The target is a Filamentation induced by cAMP protein Fic-like C-terminal domain-containing protein, from Bacteria.
Target sequence: MTGKFAGEIYKLLRGLAKCSLTGTEAQAALALKGQANFKDRYLGPALKAGLVEMTIPDKPRSSKQKYRLPEKGRKVLDGIKGDGE
Starting binder, an antibody Fv: VH: EVQLVESGGGLVQPGGSLRLSCAASGFTFSSYNMNWVRQAPGKGLEWVSYISLSGGSKYYADSVKGRFTISRDNAKNSLYLQMNSLRAEDTAVYYCARILVNEVGFLFSLAMDYWGQGTLVTVSS VL: DIVMTQSPLSLPVTPGEPASISCRSSQSGGEGKGSYVYDWYLQKPGQSPQLLIYLNSNRASGVPDRFSGSGSGTDFTLKISRVEAEDVGVYYCMQTSSHYTFGQGTRLEIK

Predicted complex (target, then binder):
Amino acid sequence: MTGKFAGEIYKLLRGLAKCSLTGTEAQAALALKGQANFKDRYLGPALKAGLVEMTIPDKPRSSKQKYRLPEKGRKVLDGIKGDGE
Amino acid sequence: EVQLVESGGGLVQPGGSLRLSCAASGFTFSSYNMNWVRQAPGKGLEWVSYISLSGGSKYYADSVKGRFTISRDNAKNSLYLQMNSLRAEDTAVYYCARILVNEVGFLFSLAMDYWGQGTLVTVSS
Amino acid sequence: DIVMTQSPLSLPVTPGEPASISCRSSQSGGEGKGSYVYDWYLQKPGQSPQLLIYLNSNRASGVPDRFSGSGSGTDFTLKISRVEAEDVGVYYCMQTSSHYTFGQGTRLEIK
């Protein structure tokens, strides 16, 4: 059902499930060791899709910026892969 | 075939309580997130509550928060809505609905692909 | 909070003619700026709602190809290329952001 990008989005959402993360921590959740495409291919689209949100949206470039799951992101995470399969 | 059958509706006075049930069959119930959606007589659809497949996440509409409790028993293929402190504006047909996460590119839908027949709750003095 | 406004609220249609139902959101889908996720449901007389269109333009299983969805920004449209008697009912648009928000419904009737 899901494409290969859904799997990577699932890893990002799972990494954010417990707490807010910095961009670097979120990139580590995808195991993209220094890959330049994390922001453009995963974080940016996730933000645009409403799956992830900034903790300081008024200051998008703040050094204190972190990312977290809003309600939609958690609902999507809940539904992509479940234990009950 | 996928089936969702609601029960437990009825006539209740304001301030009273009811417990709705939704019996699922024809699919692996424990693999699906679920919603309750209601429809007041002659009116449109209103989302009420959400529960994740494990029961670990629950969300409620502001209009029912603190009064309604969603739960599930995956061993019994059953979804529940405990409704307390009922008000006249809670009068509605209550549907359970199965949520299917759909994905195209980076867009995700939480569409409800199967709905039960509904059970009527009437809150009247 | 998002308000979904459907137009028209009542739509009498001659069989075989096209029909068009508009849905307008008070703001973009809340899934971040530029994300637009609309679903459409049909409730036939005496029946529960059924999914017609998900993710703006994708037909649900078993939905005839005379149904199509399109739109951009805050404005979305459901089109029926040739209305049939079985299409009678109330059509609801829905936008999923942090909450499920339904439009008020459009009653399609055969005249």
Every structure and every binding effect described here is computed, not measured, so whether any of these designs really binds is unknown. Residues are numbered sequentially along each chain as shown; H: and L: mark the binder's heavy and light chains.

Q: Take the starting design as the current lead. The first variant carries H:L53R in CDR-H2, L:S35T in CDR-L1 and L:S97L in CDR-L3. H:L53 only grazes target D78, L:S35 packs against target K48 and hydrogen-bonds to its backbone, and L:S97 just brushes target K72. Tighter or looser binding after these replacements?
A: Tighter, by prediction, and the variant becomes the current lead. H:R53 now hydrogen-bonds to the backbone of target D78 and K81, L:T35 adds a backbone-to-backbone bond with target K48, and L:L97 still makes only slight contact. Arginine can form hydrogen bonds that leucine's side chain cannot, which probably helps, though the three replacements aren't separated.

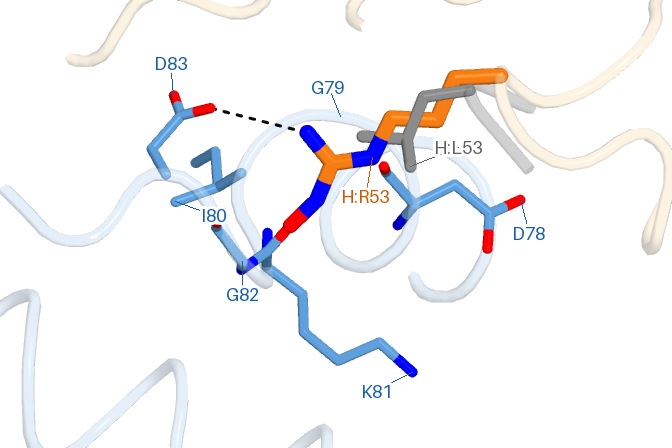
Close-up of H:L53R with target residues D78 and K81, the old side chain in gray, the new one in orange and the target's residues in blue. In every panel, a dashed line is a polar contact in that particular model; the description keeps to bonds found in a majority of the models.

Q: Next come H:N33S in CDR-H1, with L:S98K and L:H99Y in CDR-L3. H:N33 hydrogen-bonds to the backbone of target K75 and packs against target D78. L:S98 lightly touches target E71 and K75, while L:H99 hydrogen-bonds to target E71. Would this trio help or hurt the interaction with the target?
A: Hurt, according to the prediction, so the current lead stays. The model doesn't place this variant reliably, so its new contacts can't be read. Serine is shorter than asparagine and may not reach as well, but any of the three could be to blame.

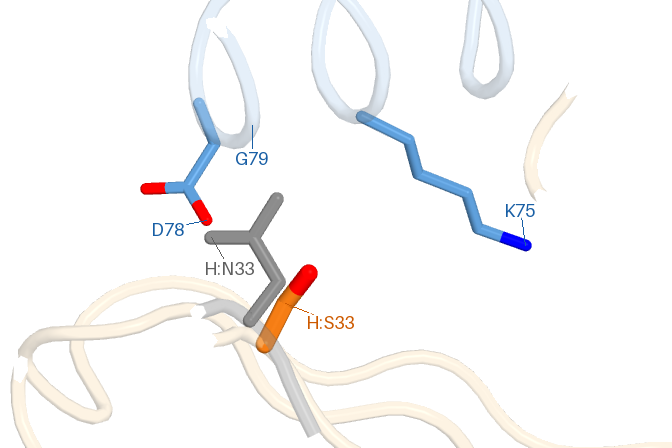
Close-up of H:N33S with target residues K75 and D78.

Q: Two CDR-H2 replacements arrive together, H:Y50H and H:R53D. H:Y50 packs against target K75 and hydrogen-bonds to target D78; H:R53 holds the backbone of target D78 and K81. Is the effect on affinity positive, negative, or null?
A: Negative, as predicted, and the current lead is kept. Again the modelled pose is too uncertain to show what the new residues touch. One likely problem is charge: H:D53 would put a negative group near target D78, which is negative too. The share owed to H:Y50H is unknown.

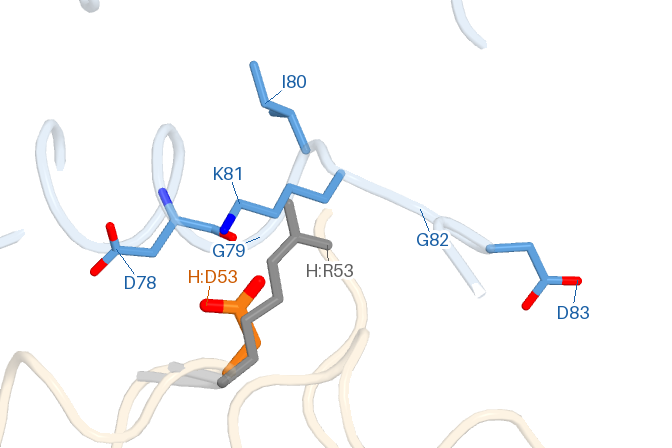
Close-up of H:R53D with target residues D78 and K81.

Q: Now H:N33D in CDR-H1, H:Y59D in CDR-H2 and L:Y100L in CDR-L3. H:N33 has its bond to the backbone of target K75 and its packing on target D78, H:Y59 lies against target E71 and K75, and L:Y100 skims target K75. What's the verdict on this variant?
A: Strongly unfavourable, with much weaker predicted binding. The current lead doesn't change. No dependable pose comes out of the model. Both aspartates would bring negative charge close to acidic target residues, D78 and E71, and H:D59 also gives up an aromatic ring. That fits the drop without dividing the blame.

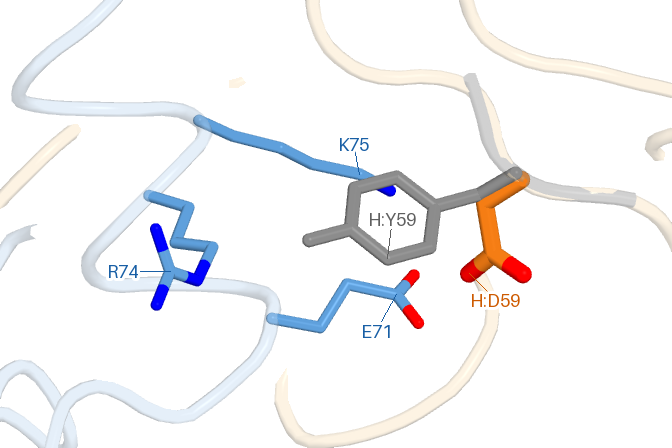
Close-up of H:Y59D with target residues E71, R74 and K75, the variant laid onto the earlier design's pose.

Q: Consider H:Y50F in CDR-H2 with H:L110M in CDR-H3. H:Y50 packs on target K75 and hydrogen-bonds to target D78, and H:L110 packs on target K75 and V76. Which direction does the affinity for the target move?
A: Downward, and a long way, in the prediction; the current lead survives. The new contacts can't be trusted here either. Phenylalanine lacks tyrosine's hydroxyl, so it can't make the side-chain bond to target D78. That may contribute, but H:L110M changed at the same time, and neither was tried alone.

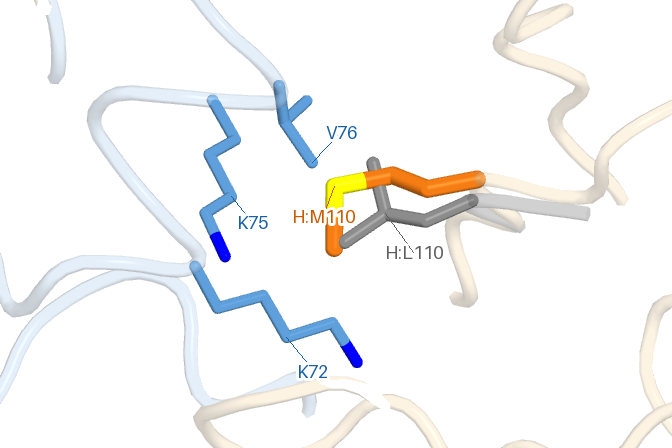
Close-up of H:L110M with target residues K72, K75 and V76.

Q: This variant combines H:S57Y in CDR-H2, H:V101A in CDR-H3 and L:V37T in CDR-L1. H:S57 hydrogen-bonds to target D78, H:V101 packs against target V76, G79 and I80, and L:V37 makes slight contact with target K72. With these changes, would the binder hold onto the target more firmly?
A: No, far less firmly, the prediction says, so nothing is carried forward. The model offers no settled arrangement to inspect. Tyrosine is much bulkier than serine, and alanine offers less surface for packing than valine; either could plausibly hurt, but the contacts can't decide between them.

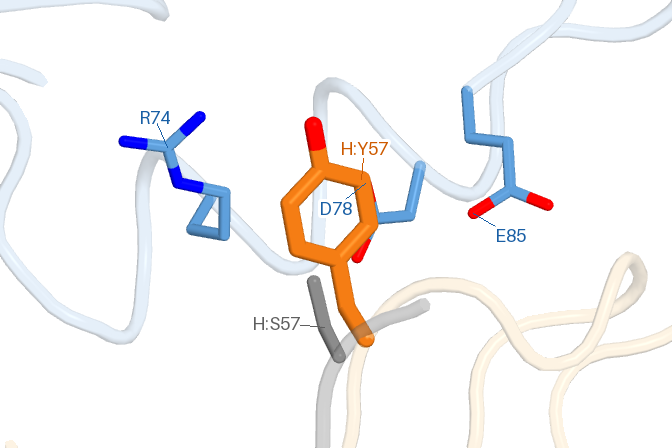
Close-up of H:S57Y with target residues R74 and D78.

Q: Two CDR-L1 glycines are replaced, L:G32N and L:G34P. L:G32 has no steady contact with the target, and L:G34 lies only lightly against target L47, K48 and G50. Tighter or looser binding?
A: Tighter, in the computed ranking, and this becomes the current lead. L:N32 grazes target P57 and L:P34 packs against target G50. Elsewhere H:Y59 gains packing on target R74, L:H99 on target E71 and L:Y100 on target K75, while L:T35 loses its side-chain bond to the backbone of target K48. Glycine has no side chain to offer, so either replacement adds surface for contact, a likely but shared benefit.

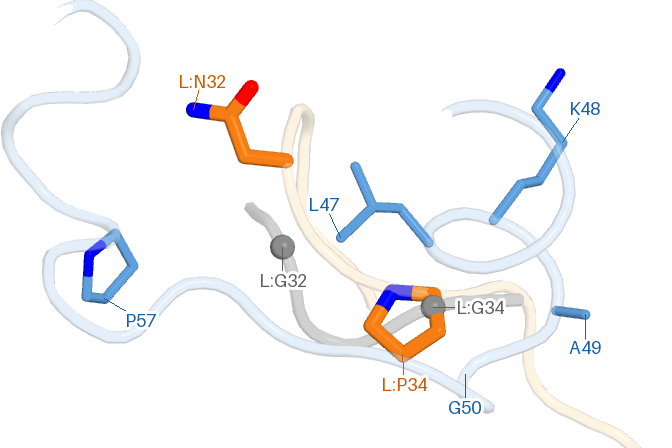
Close-up of L:G32N and L:G34P with target residues L47, K48, G50 and P57.

Q: Would H:Y59S in CDR-H2, H:L100F in CDR-H3 and L:H99W in CDR-L3 help or hurt the interaction? H:Y59 packs on target E71, R74 and K75. H:L100 has no steady target contact. L:H99 packs on target E71 and bonds to it through both side chain and backbone.
A: Hurt, on the model's evidence, and the current lead remains. H:S59 keeps just a hydrogen bond to target E71, H:F100 still finds no partner, and L:W99 loses its hold on the target. H:S57 also loses its bond to target D78, and H:L110 its packing on target V76. Serine has no aromatic ring to lay against the target, a plausible part of the loss.

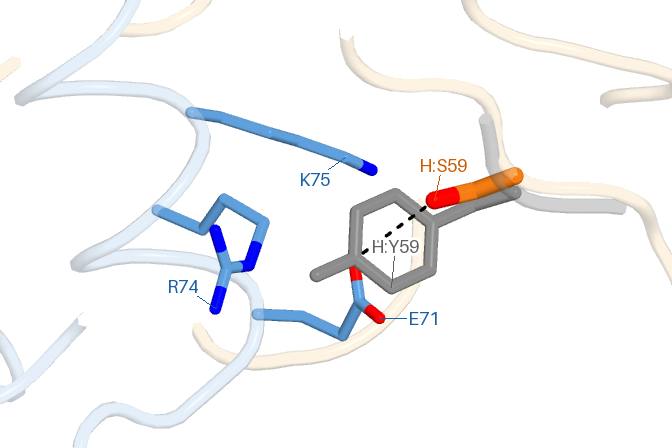
Close-up of H:Y59S with target residues E71, R74 and K75.

Q: Here H:R53S in CDR-H2 joins L:P34G and L:T35S in CDR-L1. H:R53 hydrogen-bonds to the backbone of target D78, L:P34 packs on target G50, and L:T35 shares a backbone-to-backbone bond with target K48. Is the effect on affinity positive, negative, or null?
A: Negative, it is predicted, so the current lead holds. H:S53 only skims target D78, and L:G34 slips back to light contact with target L47, K48 and G50. L:S35 actually gains a side-chain bond to the backbone of target K48. The shorter, uncharged H:S53 probably costs something, though L:P34G may as well.

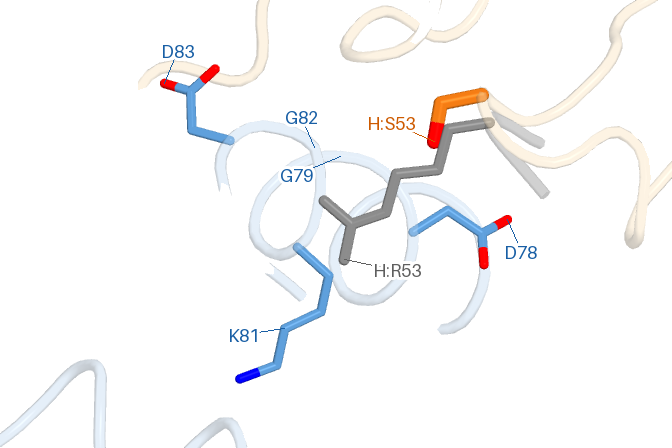
Close-up of H:R53S with target residues D78 and K81.

Q: What's the verdict on H:S52V in CDR-H2, H:F108R in CDR-H3 and L:T35E in CDR-L1? H:S52 packs on target D78. H:F108 packs among target I9, L51 and V76 and makes a backbone hydrogen bond to target K72. L:T35 pairs backbone to backbone with target K48.
A: Very unfavourable: predicted binding falls sharply, and the current lead stands. The variant's own pose is too doubtful to interpret. A charged arginine is a poor match for the greasy target residues around H:F108, which is a reasonable suspicion, not an isolated cause.

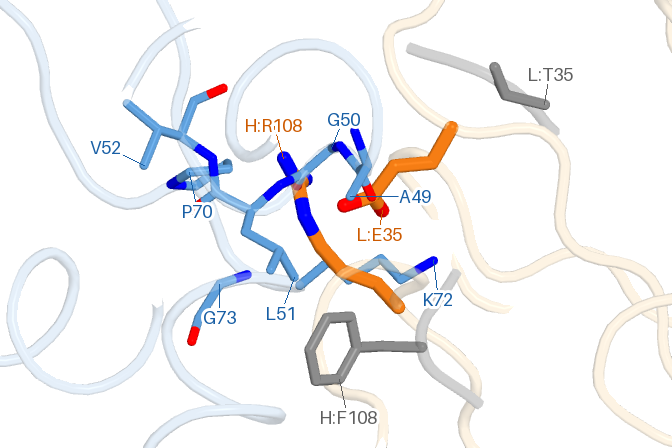
Close-up of H:F108R and L:T35E with target residues A49, G50, L51 and K72, the variant laid onto the earlier design's pose.

Q: H:Y32D in CDR-H1 is paired with L:P34S in CDR-L1. H:Y32 has no steady contact with the target, and L:P34 packs against target G50. Which direction does the affinity for the target move?
A: Nowhere much; it is predicted to stay about where it was, and the current lead is retained. H:D32 forms a salt bridge with target K81, as opposite charges can, while L:S34 makes only light contact with target L47, K48 and G50. A gain and a loss may be cancelling out.

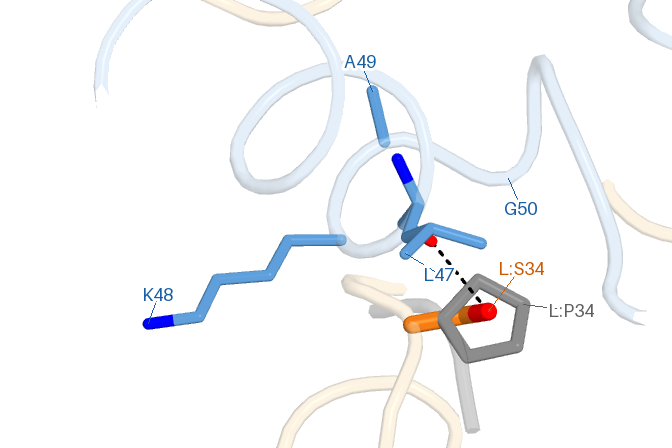
Close-up of L:P34S with target residues L47, K48 and G50.

Q: Suppose the current lead takes on H:F108Y and L:H99S, one in CDR-H3 and the other in CDR-L3. H:F108 packs on target I9, L51 and V76, with a backbone bond to target K72; L:H99 packs on target E71 and bonds to it through side chain and backbone. Would the binder hold on more firmly?
A: No, about as firmly as before, by prediction, so the lead isn't replaced. H:Y108 keeps target L51, V76 and the backbone bond to K72 but loses I9. L:S99 keeps a hydrogen bond to target E71, and H:S57 loses its bond to target D78. Tyrosine is still aromatic, which may be why so much of the packing survives.

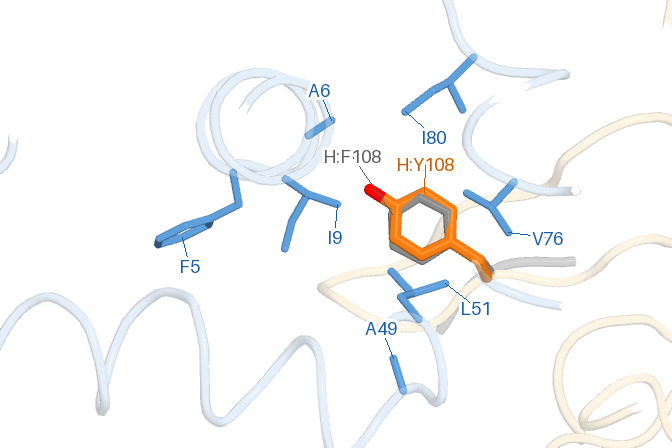
Close-up of H:F108Y with target residues I9, L51 and V76.

Q: One replacement stands alone this time: H:L107Q in CDR-H3. H:L107 has no steady contact with the target. Tighter or looser binding?
A: Tighter, the prediction says, and the current lead now carries H:Q107. It packs on target A49 and hydrogen-bonds to target K72, and H:S57 gains packing on target R74. Because nothing else changed, the predicted gain belongs to this replacement. Its polar side chain can hydrogen-bond to a lysine where leucine's can't, the likely reason.

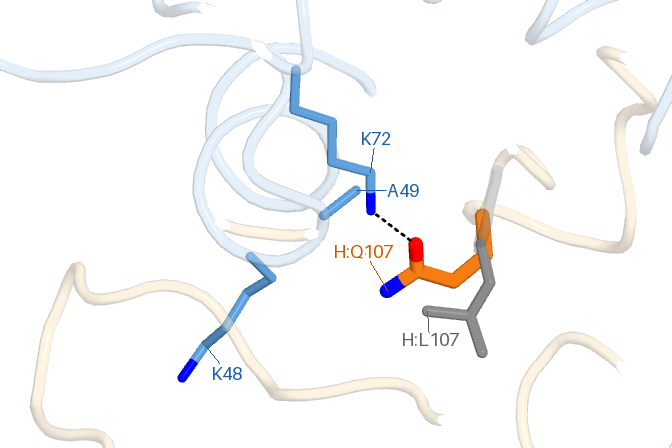
Close-up of H:L107Q with target residues A49 and K72.

Q: Would H:N33Y in CDR-H1, H:E103N in CDR-H3 and L:H99E in CDR-L3 help or hurt? H:N33 bonds to the backbone of target K75 and packs on target D78. H:E103 packs on target A6 and bonds to its backbone. L:H99 packs on target E71 and bonds to it through side chain and backbone.
A: Hurt, and badly, in the prediction; the current lead is unchanged. The model gives no firm view of the new contacts. L:E99 would set one negative charge against another at target E71, a likely penalty, but the other two replacements may matter as much.

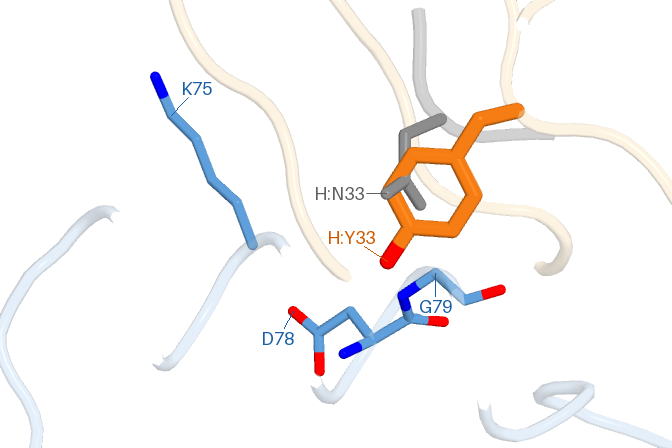
Close-up of H:N33Y with target residues K75 and D78.

Q: The next variant has H:N33Q in CDR-H1, H:F106S in CDR-H3 and L:T96D in CDR-L3. H:N33 makes its familiar contacts with target K75 and D78, H:F106 packs on target F5 and P45, and L:T96 barely reaches target K72. Is the effect on affinity positive, negative, or null?
A: Positive, as modelled, and this is the new current lead. H:Q33 keeps the bond to the backbone of target K75, adds one to target D78 and packs on D78 and G79. L:D96 forms a salt bridge with target K72, while H:S106 makes only slight contact. H:R53 gains a salt bridge with target D78 as H:Y50 loses its bond there. The new charge pairings probably help, but the replacements came together.

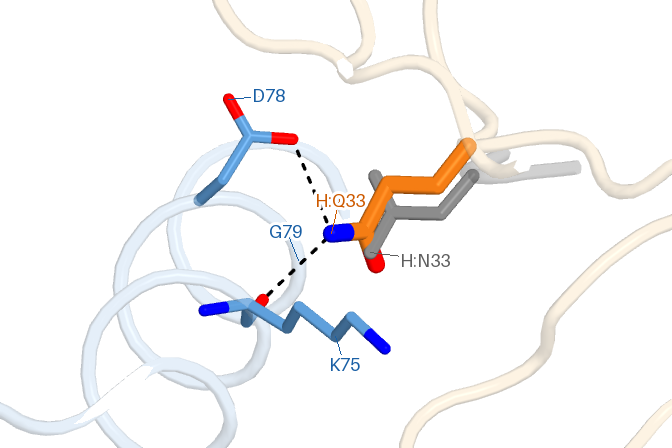
Close-up of H:N33Q with target residues K75, D78 and G79.

Q: What's the verdict on H:R53Y and H:Y59E in CDR-H2 with L:T35E in CDR-L1? H:R53 has a salt bridge and hydrogen bonds with target D78 and also packs on target K81. H:Y59 packs on target E71 and K75. L:T35 packs on target K48 and bonds to it backbone to backbone.
A: Unfavourable by a wide margin, with much weaker predicted binding; the lead stays put. H:Y53 still packs on target D78 and K81 but has no charge to pair with D78. H:E59 gains a salt bridge with target K75 yet sits near the like charge of target E71. L:E35 gains a salt bridge with target K48, and H:Q33 loses its bond to D78. So many contacts persist that they don't fully explain the size of the drop.

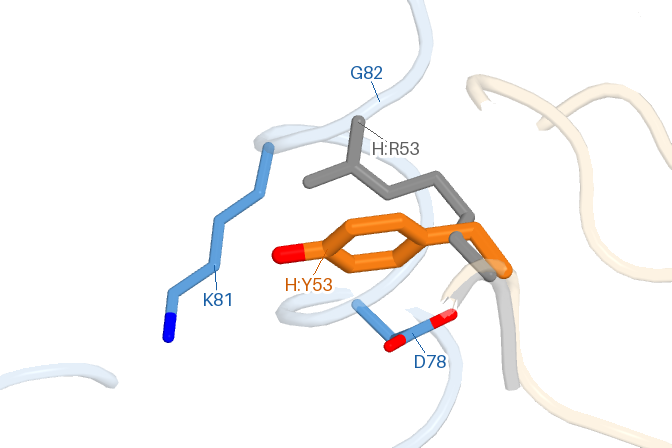
Close-up of H:R53Y with target residues D78 and K81.

Q: Now H:L110I in CDR-H3, L:P34A in CDR-L1 and L:L97Y in CDR-L3. H:L110 packs on target K72, K75 and V76, while L:P34 and L:L97 both pack on target G50. Which direction does the affinity for the target move?
A: Upward, by prediction, and the variant takes over as the lead. H:I110 keeps only target K75, and L:A34 touches target L47, K48 and G50 lightly, but L:Y97 packs on both G50 and K72. L:N32 now packs on target E53 and bonds to the backbone of M54, though H:E103 loses its bond to the backbone of A6. The larger, aromatic L:Y97 may account for part of the gain.

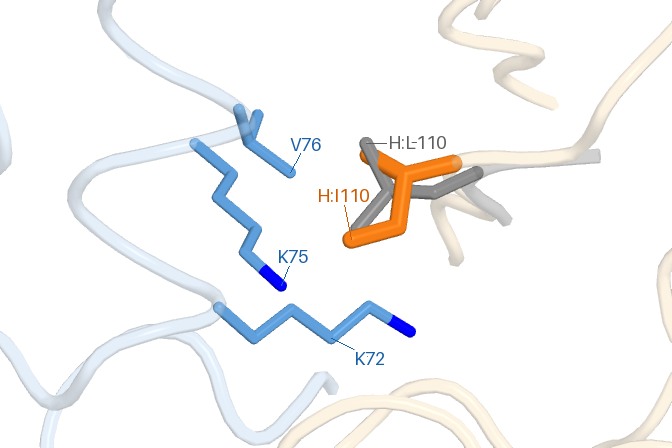
Close-up of H:L110I with target residues K72, K75 and V76.

That last variant is the overall best, predicted to bind far better than the starting design, with a confidently modelled interface.
Final binder: VH: EVQLVESGGGLVQPGGSLRLSCAASGFTFSSYQMNWVRQAPGKGLEWVSYISRSGGSKYYADSVKGRFTISRDNAKNSLYLQMNSLRAEDTAVYYCARILVNEVGSQFSIAMDYWGQGTLVTVSS VL: DIVMTQSPLSLPVTPGEPASISCRSSQSGGENKATYVYDWYLQKPGQSPQLLIYLNSNRASGVPDRFSGSGSGTDFTLKISRVEAEDVGVYYCMQDYSHYTFGQGTRLEIK

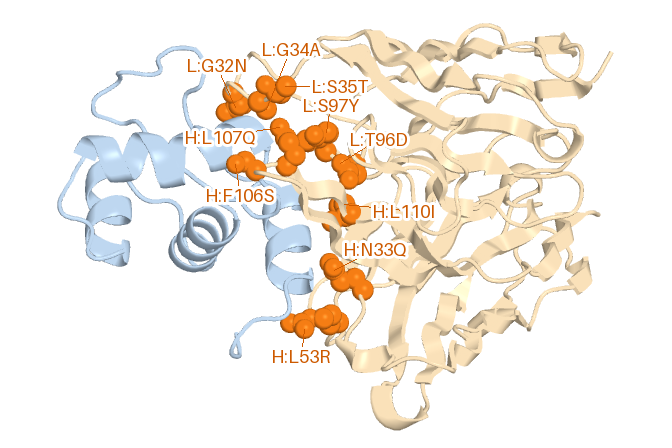
The whole final complex, target in pale blue and binder in pale orange, with the side chains that differ from the start shown as orange spheres.

Q: So what does this target want from a binder?
A: The predictions favor matching its mixed charges. At H:53, arginine suits target D78; aspartate, serine and tyrosine all appear in weaker variants, though never alone. At L:96, an acid can pair with target K72. Negative charge near target E71 or D78 looks best avoided.

They also favor an aromatic at H:59, against target E71 and K75, and at H:108, among target A6, I9, L51 and V76. Tyrosine at H:108 came out neutral alongside another change, while arginine belonged to a much weaker variant. H:Y50 is worth keeping against target K75, and an aliphatic residue at H:110 seems to serve there too.

A polar side chain long enough to reach target K75 and D78 suits H:33, where glutamine did well in company. Glutamine at H:107 has the clearest support, having been tested alone. On the light chain, threonine at L:35, asparagine at L:32 and a large side chain at L:97 are favored with less certainty, and L:34 appears tolerant. Where replacements travelled together, these remain leads to test one at a time.